The binder covers a helical face of the target, a putative tail fiber assembly protein from Enterobacterales, along with the loops beside it. This surface mixes aromatic and proline side chains with polar and acidic ones. The binder is a nanobody that reaches it through three loops, CDR1, CDR2 and CDR3.

Target sequence, possibly one domain of the protein: MVRSQKCELMKTPFTSAQWQQQAGYEKQHLMGVAKEHIASLQYAVDLKMATDEEQAALAEWKKYCVLLNRVDCSAAPDIQWPELPS

Starting nanobody: QVQLQESGGGLVQAGGSLRLSCAASGRTDSTSFMGWFRQAPGKEREFVATIPRFLGLPYYTDSVKGRFTISRDNAKNTVYLQMNSLKPDDTAVYYCAAMANLRRDLDKEEAYDYWGQGTQVTVSS

Backbone model:
Amino acid sequence: MVRSQKCELMKTPFTSAQWQQQAGYEKQHLMGVAKEHIASLQYAVDLKMATDEEQAALAEWKKYCVLLNRVDCSAAPDIQWPELPS
Amino acid sequence: QVQLQESGGGLVQAGGSLRLSCAASGRTDSTSFMGWFRQAPGKEREFVATIPRFLGLPYYTDSVKGRFTISRDNAKNTVYLQMNSLKPDDTAVYYCAAMANLRRDLDKEEAYDYWGQGTQVTVSS
């Protein structure tokens, strides 16, 4: 680590590692939320019980999960999360 | 959309204590930091304290360190501000605020996407 990088880190209240940990825990939380929605919607589709709205919601949650998985927590402290489906 | 509702404001004598609460509702799973700002009459709104959803690492403005404690109960979607050793200079409307995304500028209003209506705290001498 060079001295100039250390000076940049002093402009925030947390270290780069702490910021990455915060981002990692947030990503893990959001992934859990997405997996819960996907699981229940996927059952409706698998059982041929899904409404058109449920099928559209499943697609939106799967897209969210794909986008979320691509978020790079090493870019902390500034992280833009994909928008939660409705 | 996240809705924030503050409570716990009131009138207290200097040296006294108050505890503010901020309950979040709506799509709360995407809230990152939650915190408090305050605005005294005739002044700009200023940062007080903030706390992340995880790891419990609060951050305070210097004038409240050692007197105020921020805490968060994720199960209740609620953040608290315990205010001890209150001074007349702490008199203000206190606003709850929440981030949708992770932002480095924890003390800047622009980092916070959701705001409550505010609760009045009045500290008499």
């Amino acid at each position: 680590m060079v001295r100039s990088q250390k000076c940049e880190l002093m402009k925030t209240p947390f270290t780069s590692a702490q910021w990455q940990q915060q981002a990692g825990y947030e990503k893990q939380h959001l992934m859990g939320v997405a997996k819960e929605h996907i699981a229940s919607l996927q059952y409706a589709v698998d059982l041929k019980m899904a409404t058109d709205e449920e099928q559209a919601a499943l697609a939106e949650w799967k897209k969210y999960c794909v986008l979320l998985n691509r978020v790079d927590c090493s870019a902390a402290p500034d992280i833009q999360w994909p928008e939660l489906p409705s | 959309q996240v809705q924030l509702q503050e409570s716990g404001g009131g009138l207290v004598q200097a040296g006294g204590s108050l505890r503010l609460s901020c309950a979040a509702s709506g799509r709360t799973d995407s809230t990152s930091f939650m915190g408090w700002f305050r605005q005294a009459p005739g002044k700009e709104r200023e940062f007080v304290a903030t706390i992340p959803r995880f790891l419990g690492l609060p951050y305070y403005t210097d004038s409240v360190k050692g007197r105020f404690t921020i805490s968060r109960d994720n199960a209740k979607n609620t953040v608290y501000l315990q205010m001890n050793s209150l001074k007349p200079d702490d008199t203000a409307v206190y606003y709850c605020a929440a981030m949708a995304n992770l932002r480095r500028d924890l003390d800047k209003e622009e980092a916070y996407d959701y705001w409550g209506q505010g609760t009045q705290v009045t500290v008499s001498s």

Residues are numbered sequentially along each chain, not by an antibody scheme. All structures are computed, as is every judgment of whether an edit strengthens, weakens or maintains binding. Each candidate is built on and compared with the best design so far, and its edits, all in the binder, are kept only if it improves on that design.

## Candidate 1

Ser32Ile + Phe54His alters a CDR1 serine that hydrogen-bonds to target Glu26 and a CDR2 ring resting on target Tyr25, Glu26 and His29. Predicted affinity falls. His54 adds hydrogen bonds along the helix, while Ile32 merely touches Glu26. Placing a hydrocarbon against that carboxylate may cost more than the new bonds repay.

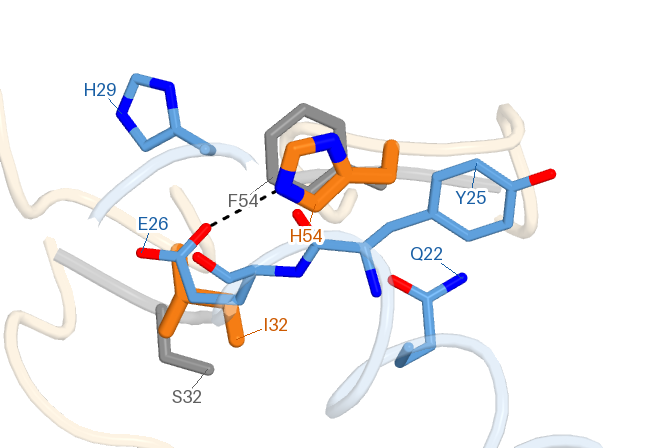
Ser32Ile + Phe54His near target Gln22, Tyr25, Glu26 and His29, with old side chains gray, new ones orange and target residues blue. In every panel, a dashed line is a polar contact in that particular model; the text goes by what most predictions agree on, which may be fewer bonds.

## Candidate 2

In Ser30Thr + Leu102Phe, the CDR1 serine touches target Leu84. The CDR3 leucine lies against target Trp19, Ala23, Pro77 and Ile79, sharing a backbone hydrogen bond with the last. The pair is predicted to be harmless. Thr30 adds target Leu30, and Phe102 reaches target Gln22, Glu26 and Trp81 but leaves Ile79, so gains and losses plausibly cancel.

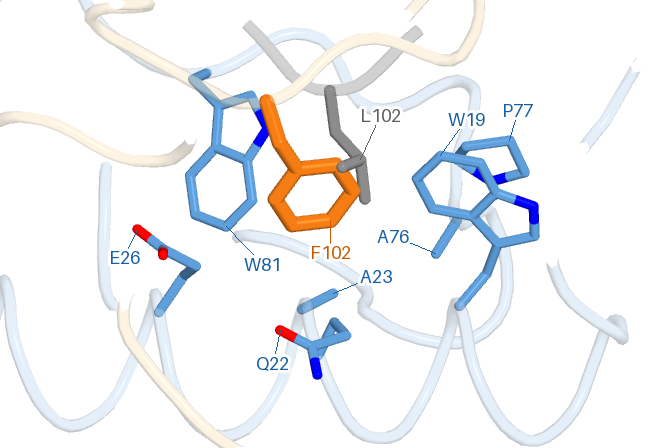
Leu102Phe among target Trp19, Gln22, Ala23, Glu26, Pro77 and Trp81.

## Candidate 3

Leu55Ile + Ala100Thr replaces a CDR2 leucine spanning target Gln21, Gln22 and Tyr25, and a CDR3 alanine grazing target Trp81. The modelled interaction gets weaker. Ile55 retains only Tyr25, and Thr100 gains nothing. Branching closer to the backbone may keep isoleucine from covering the helix as leucine does.

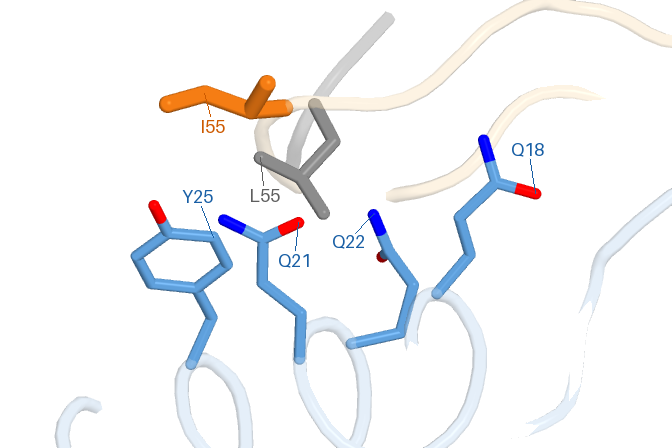
Leu55Ile beside target Gln18, Gln21, Gln22 and Tyr25.

## Candidate 4

Ser32Thr + Leu57Tyr changes the serine bonded to target Glu26 and a CDR2 leucine lying on target Phe14 and Gln18. The result is a large predicted loss. No reliable complex emerges, so contacts cannot explain it, although crowding by the larger tyrosine is one possibility.

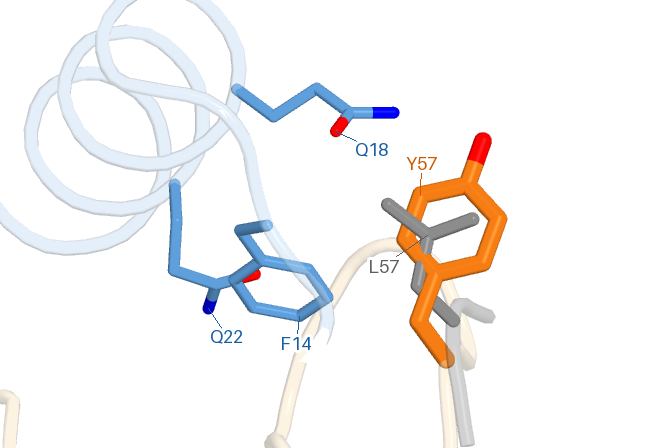
Leu57Tyr near target Phe14, Gln18 and Gln22.

## Candidate 5

Phe33Glu + Arg104Ser replaces a CDR1 ring set against target Phe14 and Trp19, and a CDR3 arginine touching target Pro77 and Asp78, with a backbone hydrogen bond to Asp78. Predicted affinity falls sharply, and the binder's placement becomes uncertain. Putting a charge on an aromatic patch and removing a positive charge beside an aspartate could each contribute.

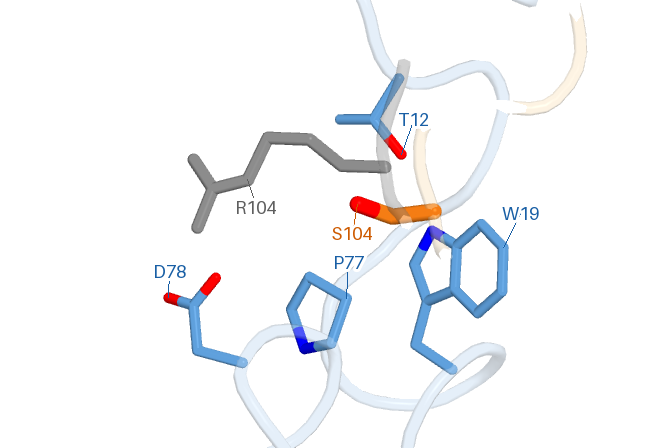
Arg104Ser with target Thr12, Trp19, Pro77 and Asp78.

## Candidate 6

Phe54Leu + Leu102Ile alters the ring over target Tyr25, Glu26 and His29, and the leucine between target Trp19, Ala23, Pro77 and Ile79. This candidate is inferior by the score and yields no dependable structure. Both positions remain hydrophobic, which suggests that shape matters at one or both.

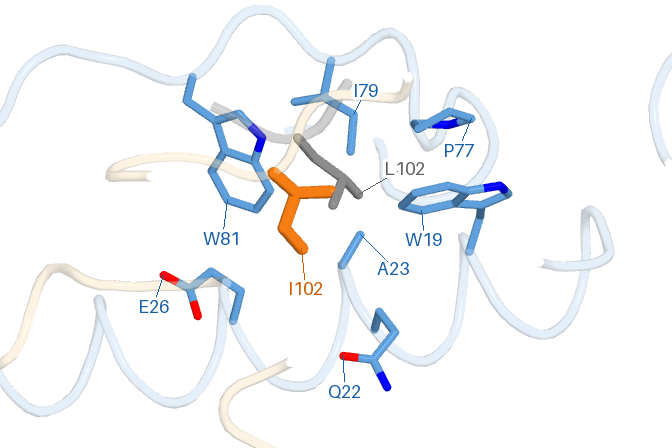
Leu102Ile among target Trp19, Ala23, Pro77, Ile79 and Trp81.

## Candidate 7

Ser32Pro + Phe54Met revisits the serine bonded to target Glu26 and the ring covering target Tyr25, Glu26 and His29. The combination is predicted to be harmful. Pro32 touches Glu26 without bonding, and Met54 keeps only Tyr25. Binder Ser30 and Arg53 take up polar contacts with Glu26, apparently without making up the difference.

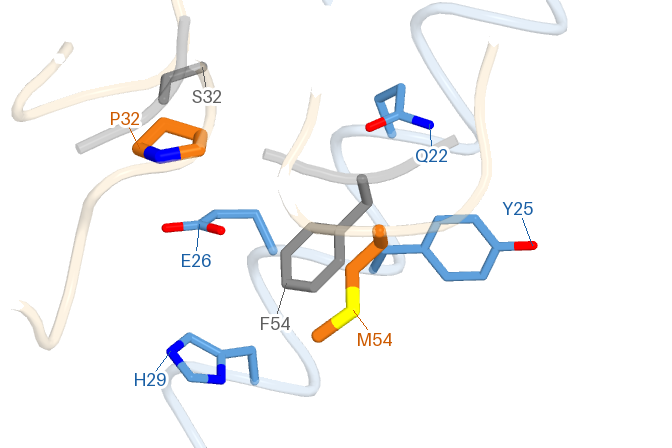
Ser32Pro + Phe54Met facing target Gln22, Tyr25, Glu26 and His29.

## Candidate 8

Ser30Ala + Leu102Phe changes the serine on target Leu84 and the leucine contacting target Trp19, Ala23, Pro77 and Ile79. Predicted affinity holds steady. Ala30 still meets Leu84, so the hydroxyl seems dispensable. Phe102 again trades Ile79 for broader coverage, now including target Ala76, which suggests room for a ring but no clear reward.

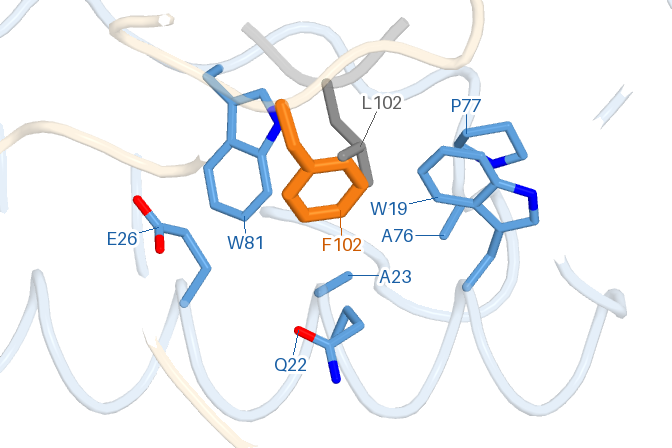
Leu102Phe with target Trp19, Ala23, Ala76, Pro77 and Trp81.

## Candidate 9

Asp29Ser + Tyr59Lys replaces a CDR1 aspartate that hydrogen-bonds to target His29 and touches target Val33, and a CDR2 tyrosine resting on target Pro13. The modelled interaction weakens. Ser29 keeps Val33 and the backbone bond to His29 but loses the side-chain bond. Lys59 shifts to target Phe14, and binder Leu106 also leaves Pro13, so uncovering that proline may be part of the cost.

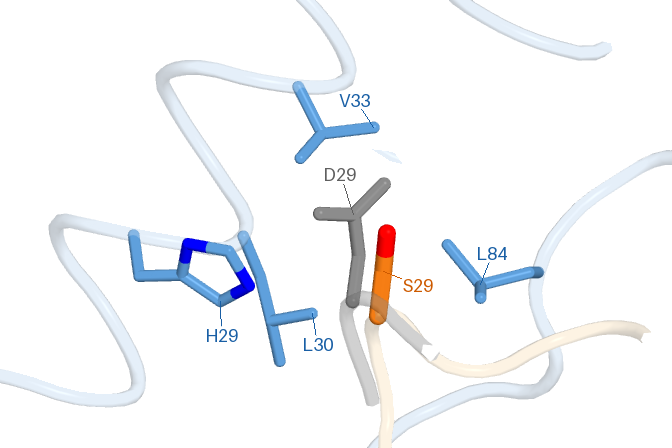
Asp29Ser near target His29, Leu30, Val33 and Leu84.

## Candidate 10

Ser30Gly + Arg103Lys edits the serine on target Leu84 and a CDR3 arginine that only brushes target Trp19, Pro77, Asp78 and Gln80. The score is essentially unchanged. Both new residues make only glancing contact, consistent with positions that contribute little.

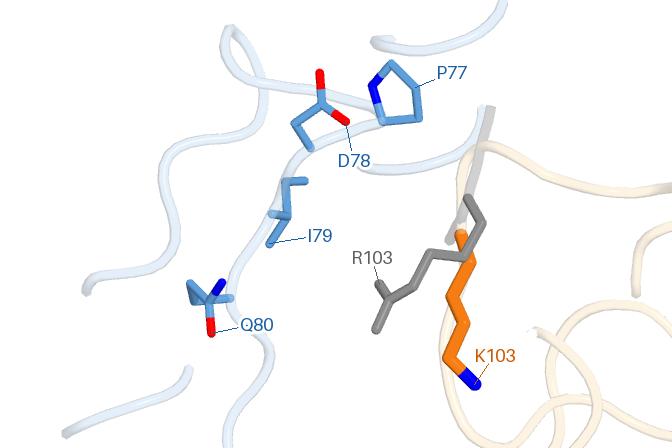
Arg103Lys beside target Pro77, Asp78, Ile79 and Gln80.

## Candidate 11

Ala100Ser + Arg103Trp changes the alanine grazing target Trp81 and the arginine skimming target Trp19 and the loop around Asp78. A predicted loss follows. Ser100 has no lasting contact, and Trp103 only brushes Trp19, so its ring finds little to cover. Binder Arg27 also loses its hold on target Leu84 and Ser86, but the contacts give no clear cause.

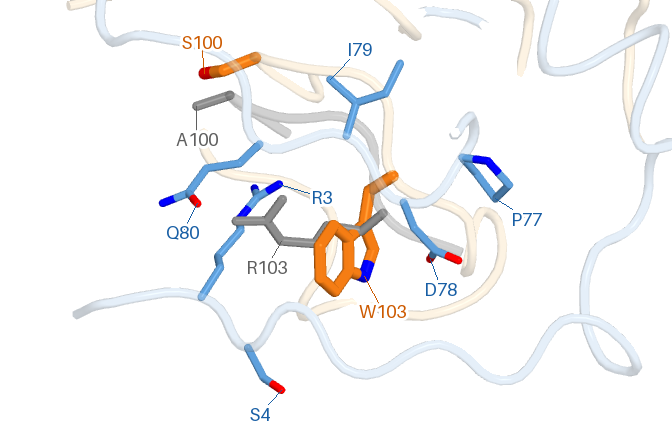
Ala100Ser + Arg103Trp near target Pro77, Asp78, Ile79 and Gln80.

## Candidate 12

Arg53Lys + Arg103Ser replaces two peripheral arginines, one in CDR2 grazing target His29 and the other skimming target Trp19 and the Asp78 loop. The edits are predicted to be harmless. Both replacements remain in faint contact, and position 103 appears not to need a positive charge.

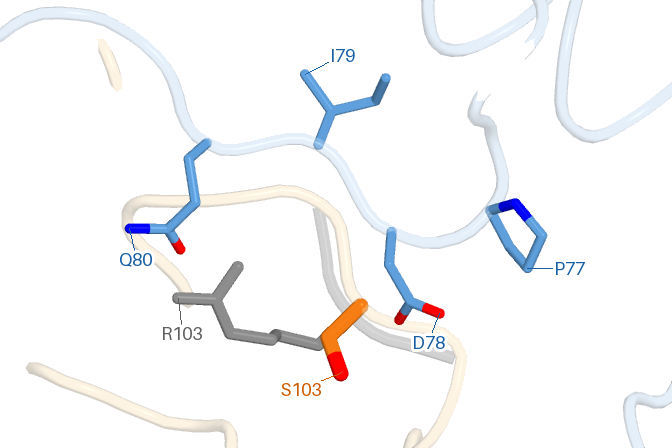
Arg103Ser beside target Pro77, Asp78, Ile79 and Gln80.

## Candidate 13

In Arg27Tyr + Leu106Phe, the CDR1 arginine bonds to the backbone of target Leu84 and touches target Ser86. The CDR3 leucine lies on target Pro13, Phe14 and Trp19. Predicted affinity drops. Tyr27 hardly reaches the target, and Phe106 loses Phe14. The rings may fit less well than the flexible chains they replace.

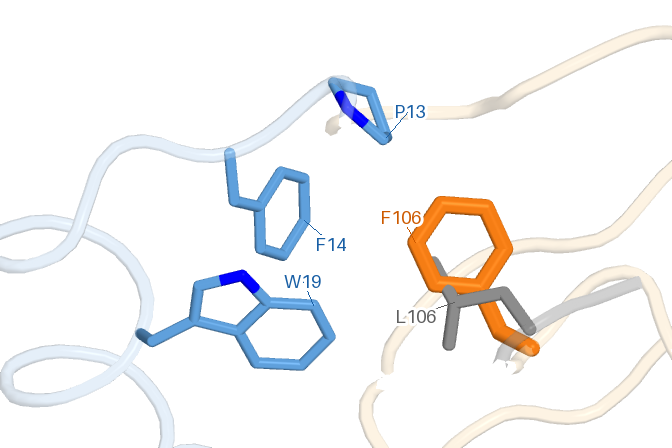
Leu106Phe against target Pro13, Phe14 and Trp19.

## Candidate 14

Ala100Arg + Asn101Tyr changes the alanine grazing target Trp81 and its CDR3 neighbor, which touches target Gln80 and bonds to the Trp81 backbone. The modelled interaction gets stronger, and this becomes the best design so far.

Arg100 forms a salt bridge with target Glu83. Tyr101 lies against Trp81 and Glu83 and bonds to the backbone of target Pro82 and Leu84, while binder Leu102 gains packing and a backbone bond with Trp81. Charge pairing and fuller coverage of this loop probably outweigh the hydrogen bonds lost by binder Arg27 and Asp29, though the two edits' shares cannot be separated.

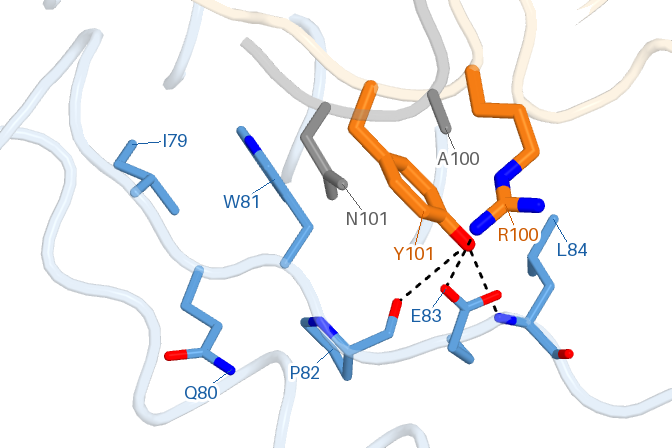
Ala100Arg + Asn101Tyr along target Gln80, Trp81, Pro82, Glu83 and Leu84.

## Candidate 15

Arg53Thr + Phe54Asn replaces an arginine now resting on target His29 and the ring that covers target Tyr25, Glu26 and His29 and bonds through its backbone to target Gln22. Predicted affinity stays about level. Thr53 loses contact and Asn54 keeps only His29, but binder Leu55 and Leu102 gain backbone bonds to Gln22 and Glu26, respectively. These may compensate, and the ring appears dispensable in this setting.

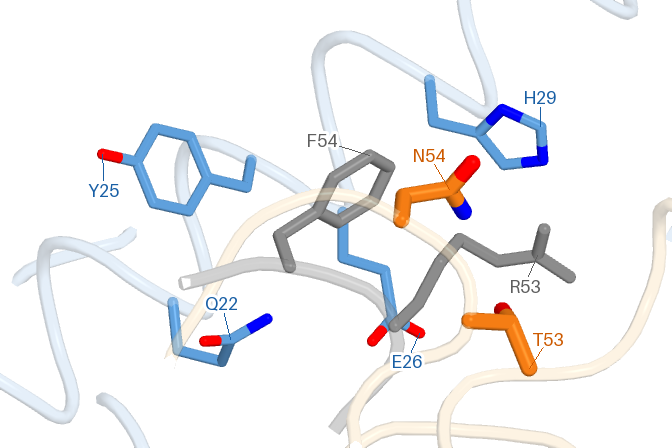
Arg53Thr + Phe54Asn facing target Gln22, Tyr25, Glu26 and His29.

## Candidate 16

Pro52His + Leu55His alters a CDR2 proline against target Gln22 and the leucine across target Gln21, Gln22 and Tyr25. The candidate is far inferior by the score. Without a trustworthy complex the cause is open, but two polar rings may be hard to fit so close to the helix.

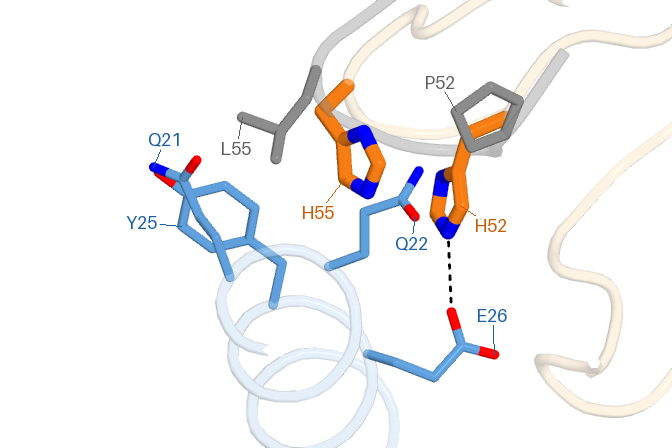
Pro52His + Leu55His near target Gln21, Gln22, Tyr25 and Glu26.

## Candidate 17

Thr31Ile + Leu106Ile changes a CDR1 threonine with no lasting target contact and the leucine on target Pro13, Phe14 and Trp19. The pair is predicted to be helpful and is carried forward. Ile31 grazes target Glu26, Ile106 keeps Pro13 and Phe14, and binder Tyr101 reaches target Leu30. Binder Ser32 loses its bond to Glu26, and Ser30 leaves target Leu84. These contacts do not readily explain the gain, which may reflect subtler loop packing.

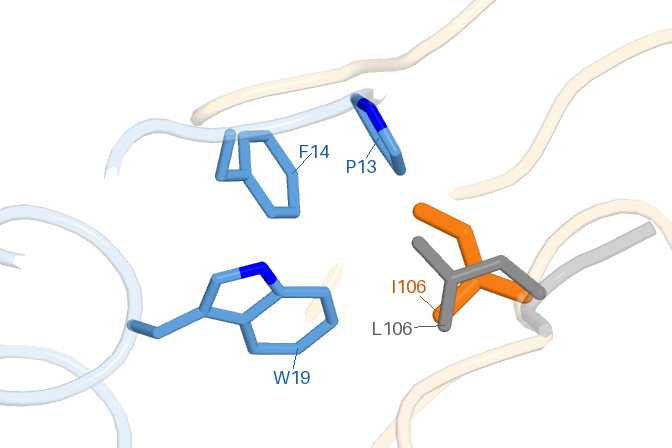
Leu106Ile against target Pro13, Phe14 and Trp19.

## Candidate 18

Pro52Asn + Glu109Pro replaces the proline on target Gln22 and a CDR3 glutamate with no steady target contact. Predicted affinity rises, giving a new best design so far. Asn52 still touches Gln22, and Pro109 stays clear of the target. Binder Ser32 regains its bond to target Glu26, and the backbone of binder Leu102 adds another. The benefit may be indirect, through loop shape or one less negative charge approaching an acidic site.

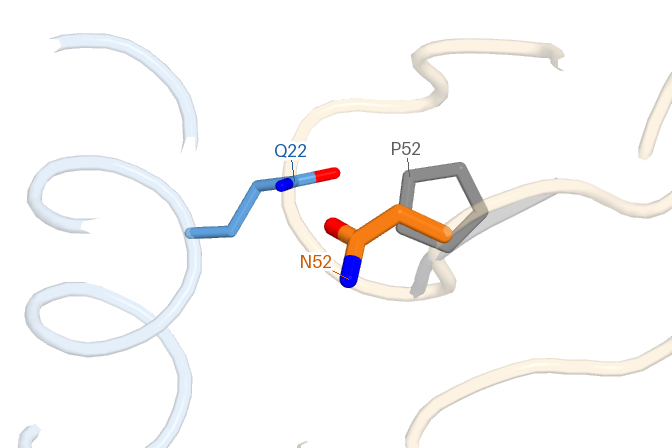
Pro52Asn beside target Gln22.

## Candidate 19

Asn52Ser + Tyr59Phe edits the asparagine on target Gln22 and the tyrosine on target Pro13. There is no clear predicted gain or loss, so neither edit is kept. Ser52 hydrogen-bonds to Gln22, and Phe59 holds Pro13 without a hydroxyl. Other new hydrogen bonds may be offset by losses, including a salt bridge between binder Asp62 and target Lys11.

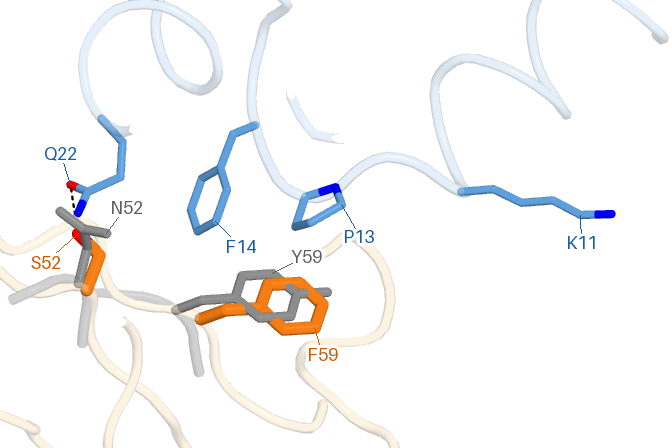
Asn52Ser + Tyr59Phe with target Lys11, Pro13, Phe14 and Gln22.

## The final design and what the target favors

The best design overall is candidate 18, carrying Thr31Ile + Pro52Asn + Ala100Arg + Asn101Tyr + Leu106Ile + Glu109Pro. Its modelled interaction is much stronger than that of the starting nanobody, and its interface is predicted with confidence.

Final sequence: QVQLQESGGGLVQAGGSLRLSCAASGRTDSISFMGWFRQAPGKEREFVATINRFLGLPYYTDSVKGRFTISRDNAKNTVYLQMNSLKPDDTAVYYCAAMRYLRRDIDKPEAYDYWGQGTQVTVSS

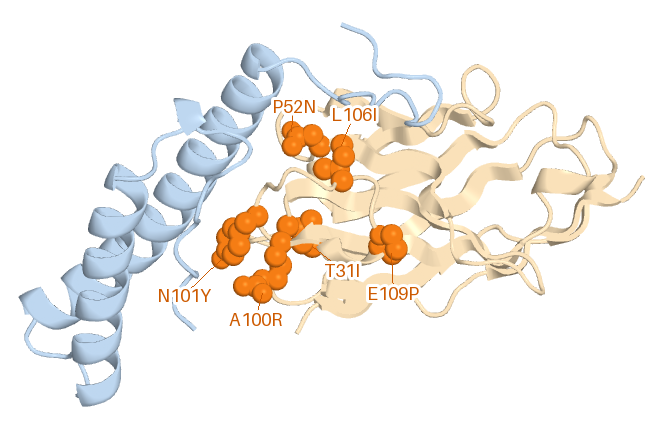
The final complex, with the target pale blue, the binder pale orange and side chains that differ from the start shown as orange spheres.

Because edits come in pairs, preferences at single positions are inferences. The predictions favor hydrophobic cover over target Pro13, Phe14 and Trp19, supplied by binder Phe33, Leu57, Ile106 and a ring at 59. Binder position 102 suits leucine or phenylalanine between target Trp19, Ala23, Pro77 and Trp81. Along the helix, the favored binder residues are a compact one at 52, leucine at 55 and serine at 32 facing target Glu26. Phenylalanine at 54 is retained, although asparagine is tolerated alongside Thr53.

At the target's acidic loop, the predictions favor binder Arg100 against Glu83 and Arg104 against Asp78, with Tyr101 offering both a ring for target Trp81 and Leu30 and a hydroxyl for hydrogen bonding. Binder positions 30, 53 and 103 accept several small or polar side chains.

The predictions argue against charges on the hydrophobic patch, bulkier rings at binder positions 52, 55, 57 and 106, and isoleucine at 55 or 102. They also caution against adding contacts for their own sake, since extra hydrogen bonds or wider coverage often bring no predicted gain.